# Tuning a minibinder against a bacterial Hsp90 activator homologue

The target is a bacterial Activator of Hsp90 ATPase homologue 1/2-like C-terminal domain-containing protein.

Target sequence: MSRVIAAPPARLYQALLDPEAVTKWLPPEGMTARLRAFEPRPGGAYRLTLTYDEAHHDVVGKSSAHEDAVEGVFVELVPDQRVVQRFEFDSGDPSFAGRMTMTWTLTPVAAGTEVSIHCVDVPEGIRQEDHVAGMSSTLENLAAFVE

Starting minibinder, 94 residues: SEEMIAALSPLIAAIERLLARIDRKMAAAKAAGDDERYEKLSYRRSFLLRVRKKARARKRAEENGDDDDDDDEAGKNFNPYKYWGLLLLMPPLL

Co-folded model of the target and the binder:
Amino acid sequence: MSRVIAAPPARLYQALLDPEAVTKWLPPEGMTARLRAFEPRPGGAYRLTLTYDEAHHDVVGKSSAHEDAVEGVFVELVPDQRVVQRFEFDSGDPSFAGRMTMTWTLTPVAAGTEVSIHCVDVPEGIRQEDHVAGMSSTLENLAAFVE
Amino acid sequence: SEEMIAALSPLIAAIERLLARIDRKMAAAKAAGDDERYEKLSYRRSFLLRVRKKARARKRAEENGDDDDDDDEAGKNFNPYKYWGLLLLMPPLL
């Protein structure tokens, strides 16, 4: 899945690796993102929590029941060109569990940068059409963030 | 617009599939007496119901092209591209 974004590769690379930027462009509307770990180096930890906006606030004050966590690692970082992450999904449903590898590729083009997302080992329970739509939406959020 | 309807219909269908999955998990949590998991799933369910409501409202407005009398409906400003990221990282969590 790819999109041409009107920004130089260095600006997009920074948007992928700046924790303040990531928490602004990555979460879906209606959620708040927080990076509990963000170590952009090979083997570095990536831990994201998502909180549901407008949940039952009175109940929420008791625990972290309103939070979901995404766990992963950075695998490879090539300045201004590529970011490789691996996410570990620990679901009670095996069709939604596993280790998905996500590769961001930044390729300079005349109109800016062609940004591609490629995923391998996508959990089998995720419909291909839904996964493609999710990547497309993520690219549109990144584009809106960097202009 | 036709592009907006084309984006909204698959999103609504995906949300409905996630809600069905959540309902099965909530039934299992209740049967196991796992109140903490049941409550966590109920937060996810409530969020998805709100998103579905907004998406359906936006789709009706796009299909009809005319007014609806409910002016304060946040659905008219609903942007489906803000929510598909949910489907990239969230289905394994549910």

The target's site combines hydrophobic residues, including Met31, Leu50, Tyr52 and Phe89, with the acidic Glu29, Asp68, Asp93 and Asp130. Three binder helices face it. All structures and changes in binding here are predicted, not measured.

Each round mutates the reference, the best binder so far, and mutations carry forward only if the variant improves on it.

## Salt bridges and their hydrophobic neighbours

Round 1 changes Arg17 to Phe, Lys40 to Met, Arg50 to Leu and Pro92 to Ile. On the target, Arg17 pairs with Asp130, Lys40 hydrogen-bonds to the Glu67 backbone, Arg50 grazes Asp53 and Pro92 rests on Phe89. Following these mutations, the target is predicted to be bound less well. No reliable complex emerges, so the cause stays open.

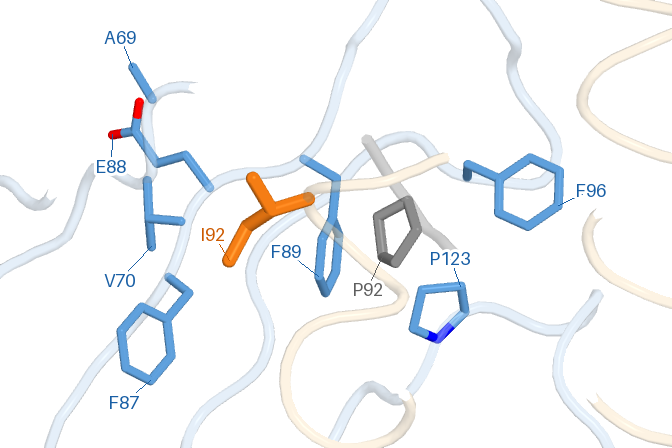
Pro92 to Ile near target Phe89 and Phe96, with the old side chain gray, the new one orange and target residues blue. Here and below, any dashes link polar atoms that lie close in one sampled model; the description keeps to bonds found in a majority of the models.

Round 2 changes Arg44 to Ala, Leu86 to Arg, Leu87 to Ala and Leu94 to Phe. Arg44 forms a salt bridge with target Asp68, Leu86 lies against target Pro28 and Met31, and the other two contribute little contact. This variant performs worse in the prediction. Its placement is uncertain, but losing a salt bridge and putting charge on a nonpolar patch could both hurt.

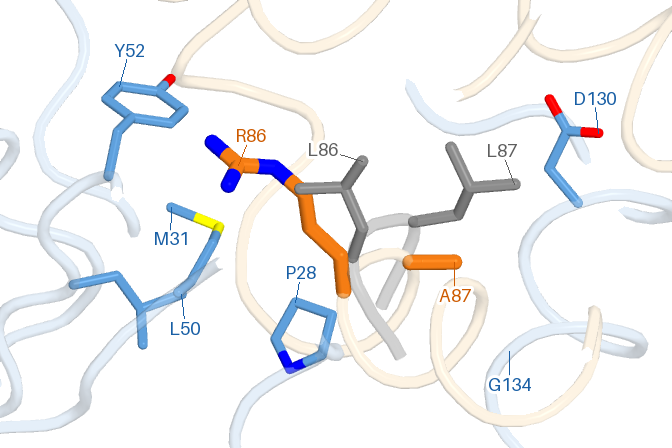
Leu86 to Arg and Leu87 to Ala, near target Pro28, Met31 and Asp130.

Round 3 changes Arg21, which meets target Asp93 and Phe96, to Thr. The modelled binder is neither stronger nor weaker. Threonine loses both contacts, but binder Lys25 picks up Asp93, perhaps compensating.

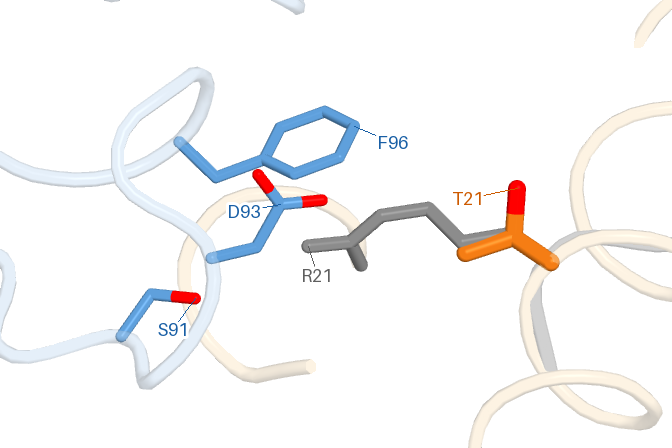
Arg21 to Thr, beside target Asp93 and Phe96.

Round 4 changes Ala7 to Glu, Phe47 to Tyr, Leu88 to Pro and Pro92 to Met. Ala7 has no steady partner; Phe47 covers target Gly30, Met31 and Tyr52; Leu88 meets target Met102, Gly134, Met135 and Thr138; Pro92 meets target Phe89. The target is expected to be bound about as well as before. Tyr47 adds a hydrogen bond to the target's Glu29 backbone, while Pro88 trades Met102 and Thr138 for target His131, and Met92 leaves Phe89. Gains and losses may cancel.

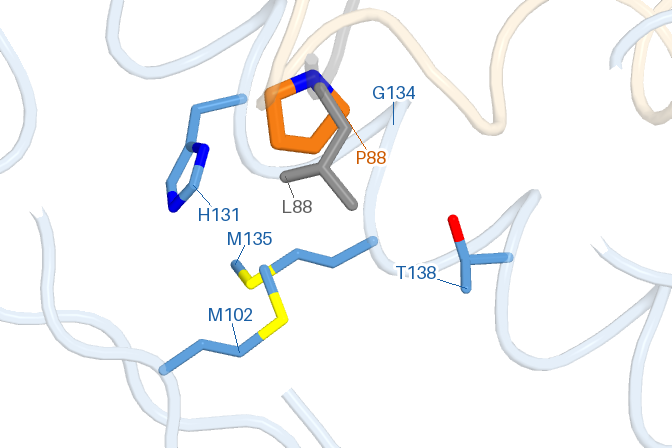
Leu88 to Pro, near target His131, Gly134 and Met135.

Round 5 changes Phe47 to Trp, over target Gly30, Met31 and Tyr52. Its computed performance is on par with the reference. Tryptophan keeps Met31 and Tyr52, suggesting that this patch accepts different aromatic rings.

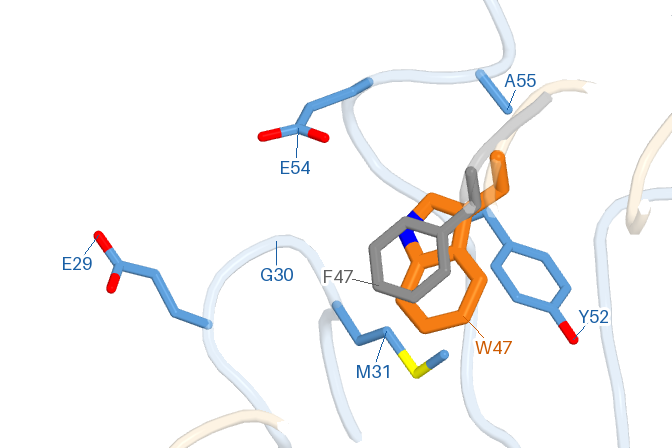
Phe47 to Trp, beside target Met31 and Tyr52.

## The third helix and the loop before it

Round 6 changes Pro92, on target Phe89, to Ala. The variant is the stronger predicted binder and becomes the reference. Ala92 only brushes target Asp90, but binder Arg50 now pairs with target Glu54, and Lys82 bonds to the target backbone at Trp25 and Pro27. Replacing a rigid proline with a small residue may let the helix settle differently.

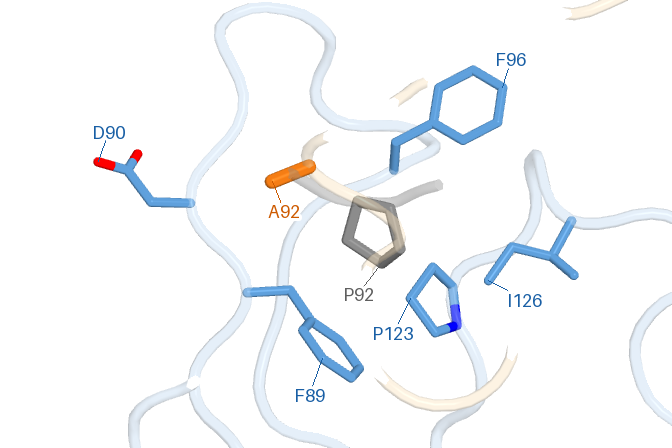
Pro92 to Ala, near target Phe89 and Asp90.

Round 7 changes Asp72, a loop residue without lasting target contact, to Glu. Predicted binding stays about the same. Glutamate keeps the charge and likewise finds no partner.

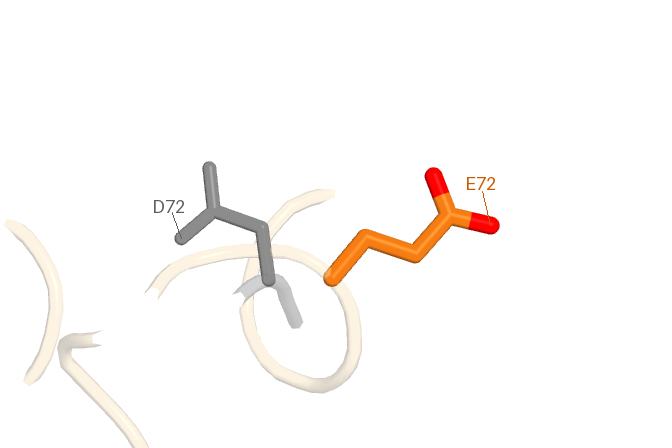
Asp72 to Glu, with no target residue close enough to draw.

Round 8 changes Ala74, also off the interface, to Leu. The modelled variant performs on par with the reference, probably because leucine does not engage the target either.

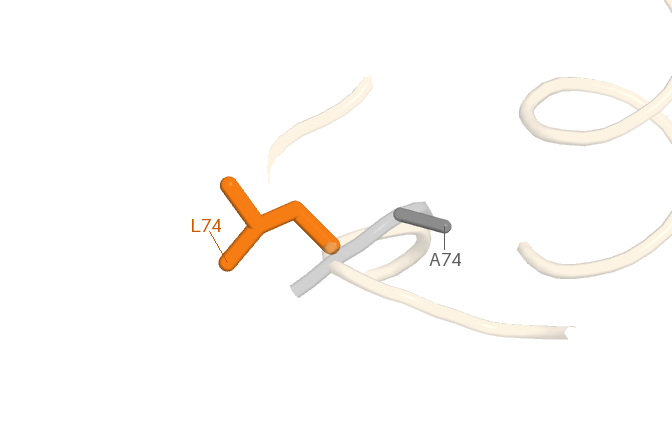
Ala74 to Leu, with no target residue nearby.

Round 9 changes Tyr81 to His, Gly85 to Pro and Pro91 to Ala. Tyr81 lies against target Ser137 and Glu140, Gly85 skims that same helix, and Pro91 touches target Phe89 and Ile126. This variant is a far stronger predicted binder, and all three mutations carry forward.

His81 adds a hydrogen bond to Ser137, Pro85 makes only light contact, and Ala91 keeps Ile126. The new bond and the relocated proline may improve the fit, though no mutation can be credited individually.

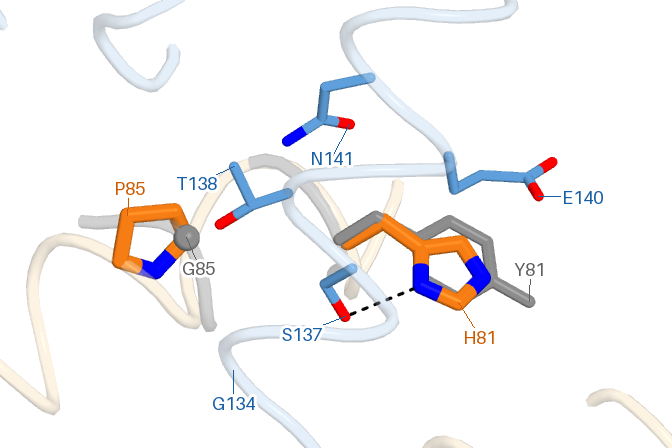
Tyr81 to His and Gly85 to Pro, near target Ser137, Glu140 and Asn141.

Round 10 changes Glu39 to Leu, Ser46 to Glu, Pro85 to Asp and Ala92 to Leu. In the reference, Glu39 touches target Ala65, Ser46 has no partner, Pro85 grazes target Thr138 and Asn141, and Ala92 now meets target Phe89 and Pro123. Following these mutations, predicted binding is worse.

Asp85 bonds to Asn141 and Leu92 adds target Ile126, but Leu39 leaves Ala65, and binder Lys82 and Tyr83 lose bonds to the target backbone at Trp25 and Glu29. Those losses may outweigh the gains.

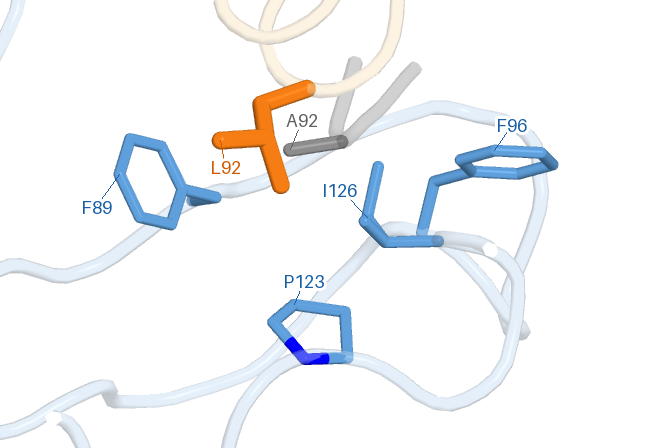
Ala92 to Leu, near target Phe89, Pro123 and Ile126.

## Along the target's acidic residues

Round 11 changes Arg44, the partner of target Asp68, to Met. The variant performs far worse in the prediction, with no dependable bound arrangement. Methionine is long but uncharged, so the salt bridge is the likely missing piece, which also fits round 2.

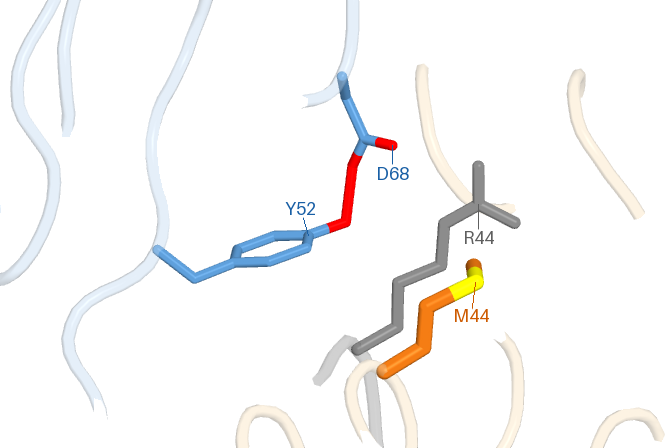
Arg44 to Met, near target Tyr52 and Asp68.

Round 12 changes Glu3, outside the interface, to Ala. The computed binder is neither stronger nor weaker, and alanine makes no steady contact either.

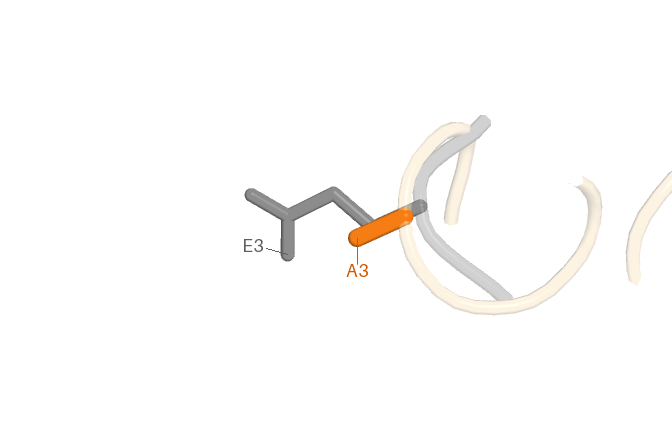
Glu3 to Ala, with no target residue within drawing range.

Round 13 changes Lys54, which lacks a stable partner, to Arg. The target is expected to be bound about equally well. Arg54 gains a salt bridge to target Glu29, but competition from water may leave little net benefit.

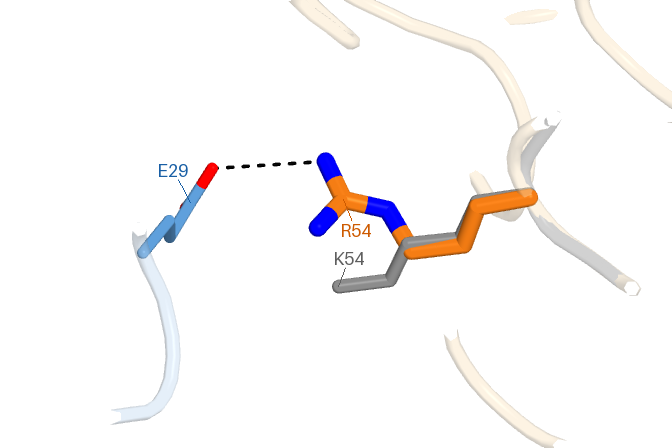
Lys54 to Arg, beside target Glu29.

Round 14 changes Ala14 to Val, Lys54 to Arg, Trp84 to Met and Leu86 to Val. Ala14 grazes target Asp130, Lys54 is unpaired, Trp84 spans the target helix from Asp130 to Ser137, and Leu86 covers target Pro28 and Met31. The modelled variant performs better and becomes the reference.

Val14 settles against Asp130, Arg54 pairs with target Glu29, Met84 keeps only target Ala133, and Val86 adds target Leu50. Binder Arg21 and Lys25 both pair with target Asp93. Since Arg54 alone was neutral, smaller side chains at 84 and 86 may help reseat the helix, but their effects are not isolated.

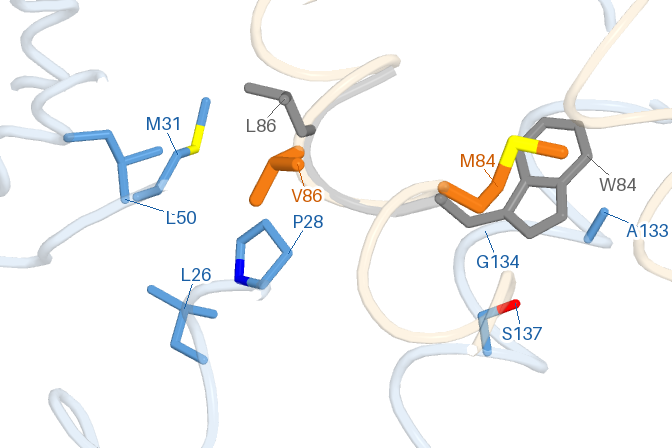
Trp84 to Met and Leu86 to Val, near target Pro28, Met31, Leu50 and Ala133.

## Around target Tyr52 and Phe89

Round 15 changes Val14 to Ser, Glu39 to Ala, Leu88 to Phe and Ala91 to Ser. Val14 and Leu88 now rest on target Asp130, Glu39 brushes target Val59, and Ala91 meets target Phe96. The variant is the weaker predicted binder.

Phe88 reaches a cluster including target Phe89, Met100 and Ile126, while Ser14 barely reaches Asp130 and binder Leu94 loses its backbone bond to target Gly92. The bulky ring might displace the binder's tail, but the contacts offer no clear explanation.

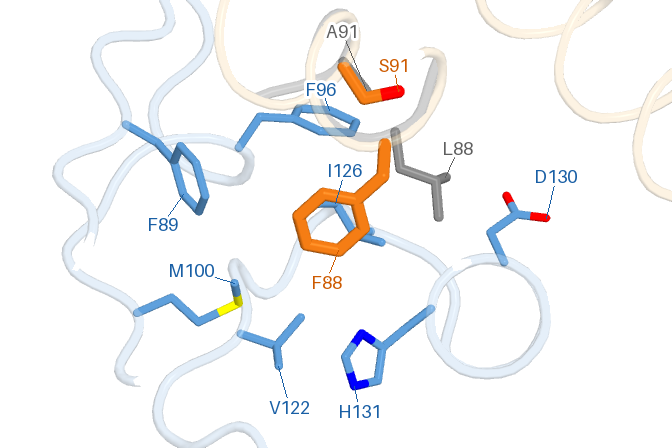
Leu88 to Phe and Ala91 to Ser, near target Phe89, Phe96 and Ile126.

Round 16 changes Val14 to Asn, Arg17 to Trp, Phe47 to Leu and Leu89 to Val. Val14 and Arg17 engage target Asp130, Phe47 covers target Met31 and Tyr52, and Leu89 meets target Val70 and Phe89. Following these mutations, predicted binding is far worse. The binder cannot be placed reliably; losing Arg17's charge and shrinking two hydrophobic side chains are plausible causes.

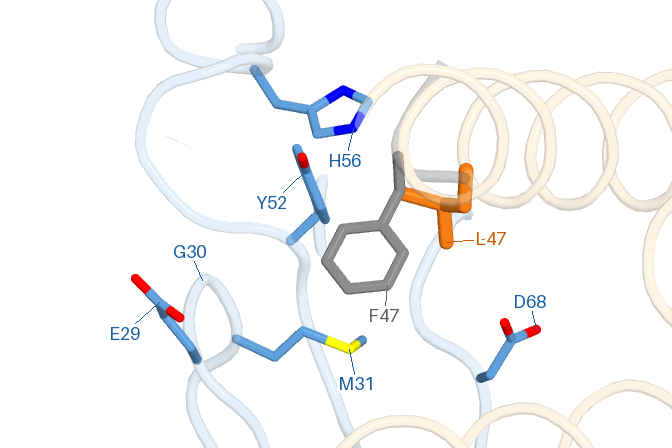
Phe47 to Leu, near target Gly30, Met31 and Tyr52.

Round 17 changes His81 to Asn, Met90 to Glu and Leu94 to Pro. His81 bonds to target Ser137, Met90 lies on target Tyr52, and Leu94's backbone bonds to target Ser91 and Gly92. The modelled variant performs far worse.

Asn81 retains the Ser137 bond, but Glu90 brings negative charge near target Asp68, and Pro94, lacking a backbone NH, no longer makes the tail's hydrogen bonds. Repulsion and a loosened tail probably contribute.

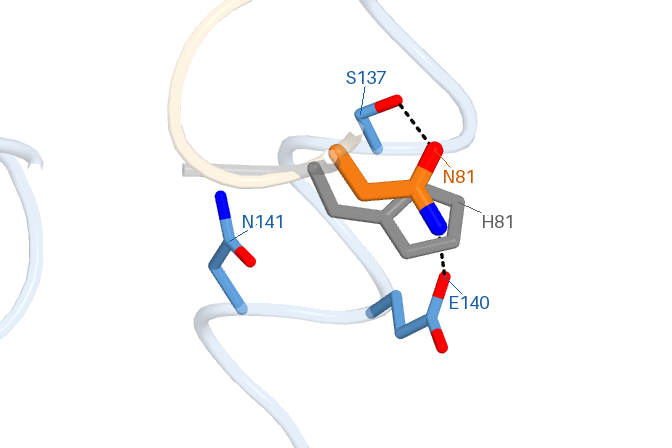
His81 to Asn, beside target Ser137, Glu140 and Asn141.

## The whole interface

The best design comes from round 14, with a confidently modelled interface and far better predicted binding than the start. It carries Ala14 to Val, Lys54 to Arg, Tyr81 to His, Trp84 to Met, Gly85 to Pro, Leu86 to Val, Pro91 to Ala and Pro92 to Ala.

Final sequence: SEEMIAALSPLIAVIERLLARIDRKMAAAKAAGDDERYEKLSYRRSFLLRVRKRARARKRAEENGDDDDDDDEAGKNFNPHKYMPVLLLMAALL

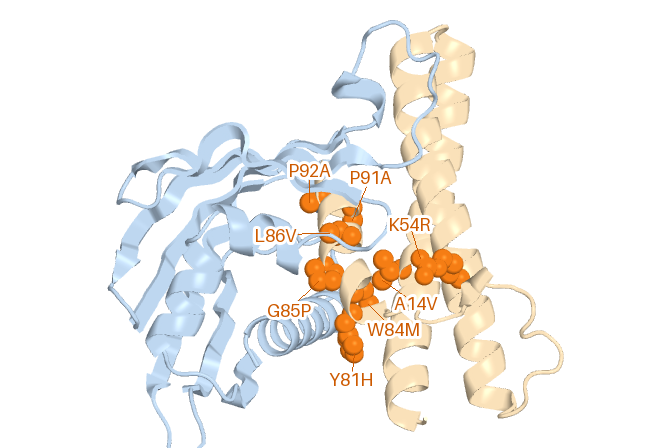
The final complex, with the target pale blue, the binder pale orange and side chains that differ from the start as orange spheres.

The predictions favor positive side chains opposite the target's aspartates, most clearly binder Arg44 against Asp68. Arg17 serves target Asp130, while Arg21 and Lys25 share target Asp93. They also favor an aromatic ring at binder position 47, over target Met31 and Tyr52.

Along the binder's third helix, the favored combination has histidine at 81 bonding to target Ser137, proline at 85, nonaromatic hydrophobic residues at 84, 86, 88, 89 and 90, and small alanines at 91 and 92. Of these, only Ala92 is tested alone. Hydrogen bonds from binder Lys82, Tyr83 and Leu94 to the target backbone appear worth preserving.

The predictions argue against removing Arg44's charge and, less directly, against charge at binder position 86, an acid near target Asp68, or proline at binder position 94. Extra packing does not appear to pay when it costs hydrogen bonds to the target backbone.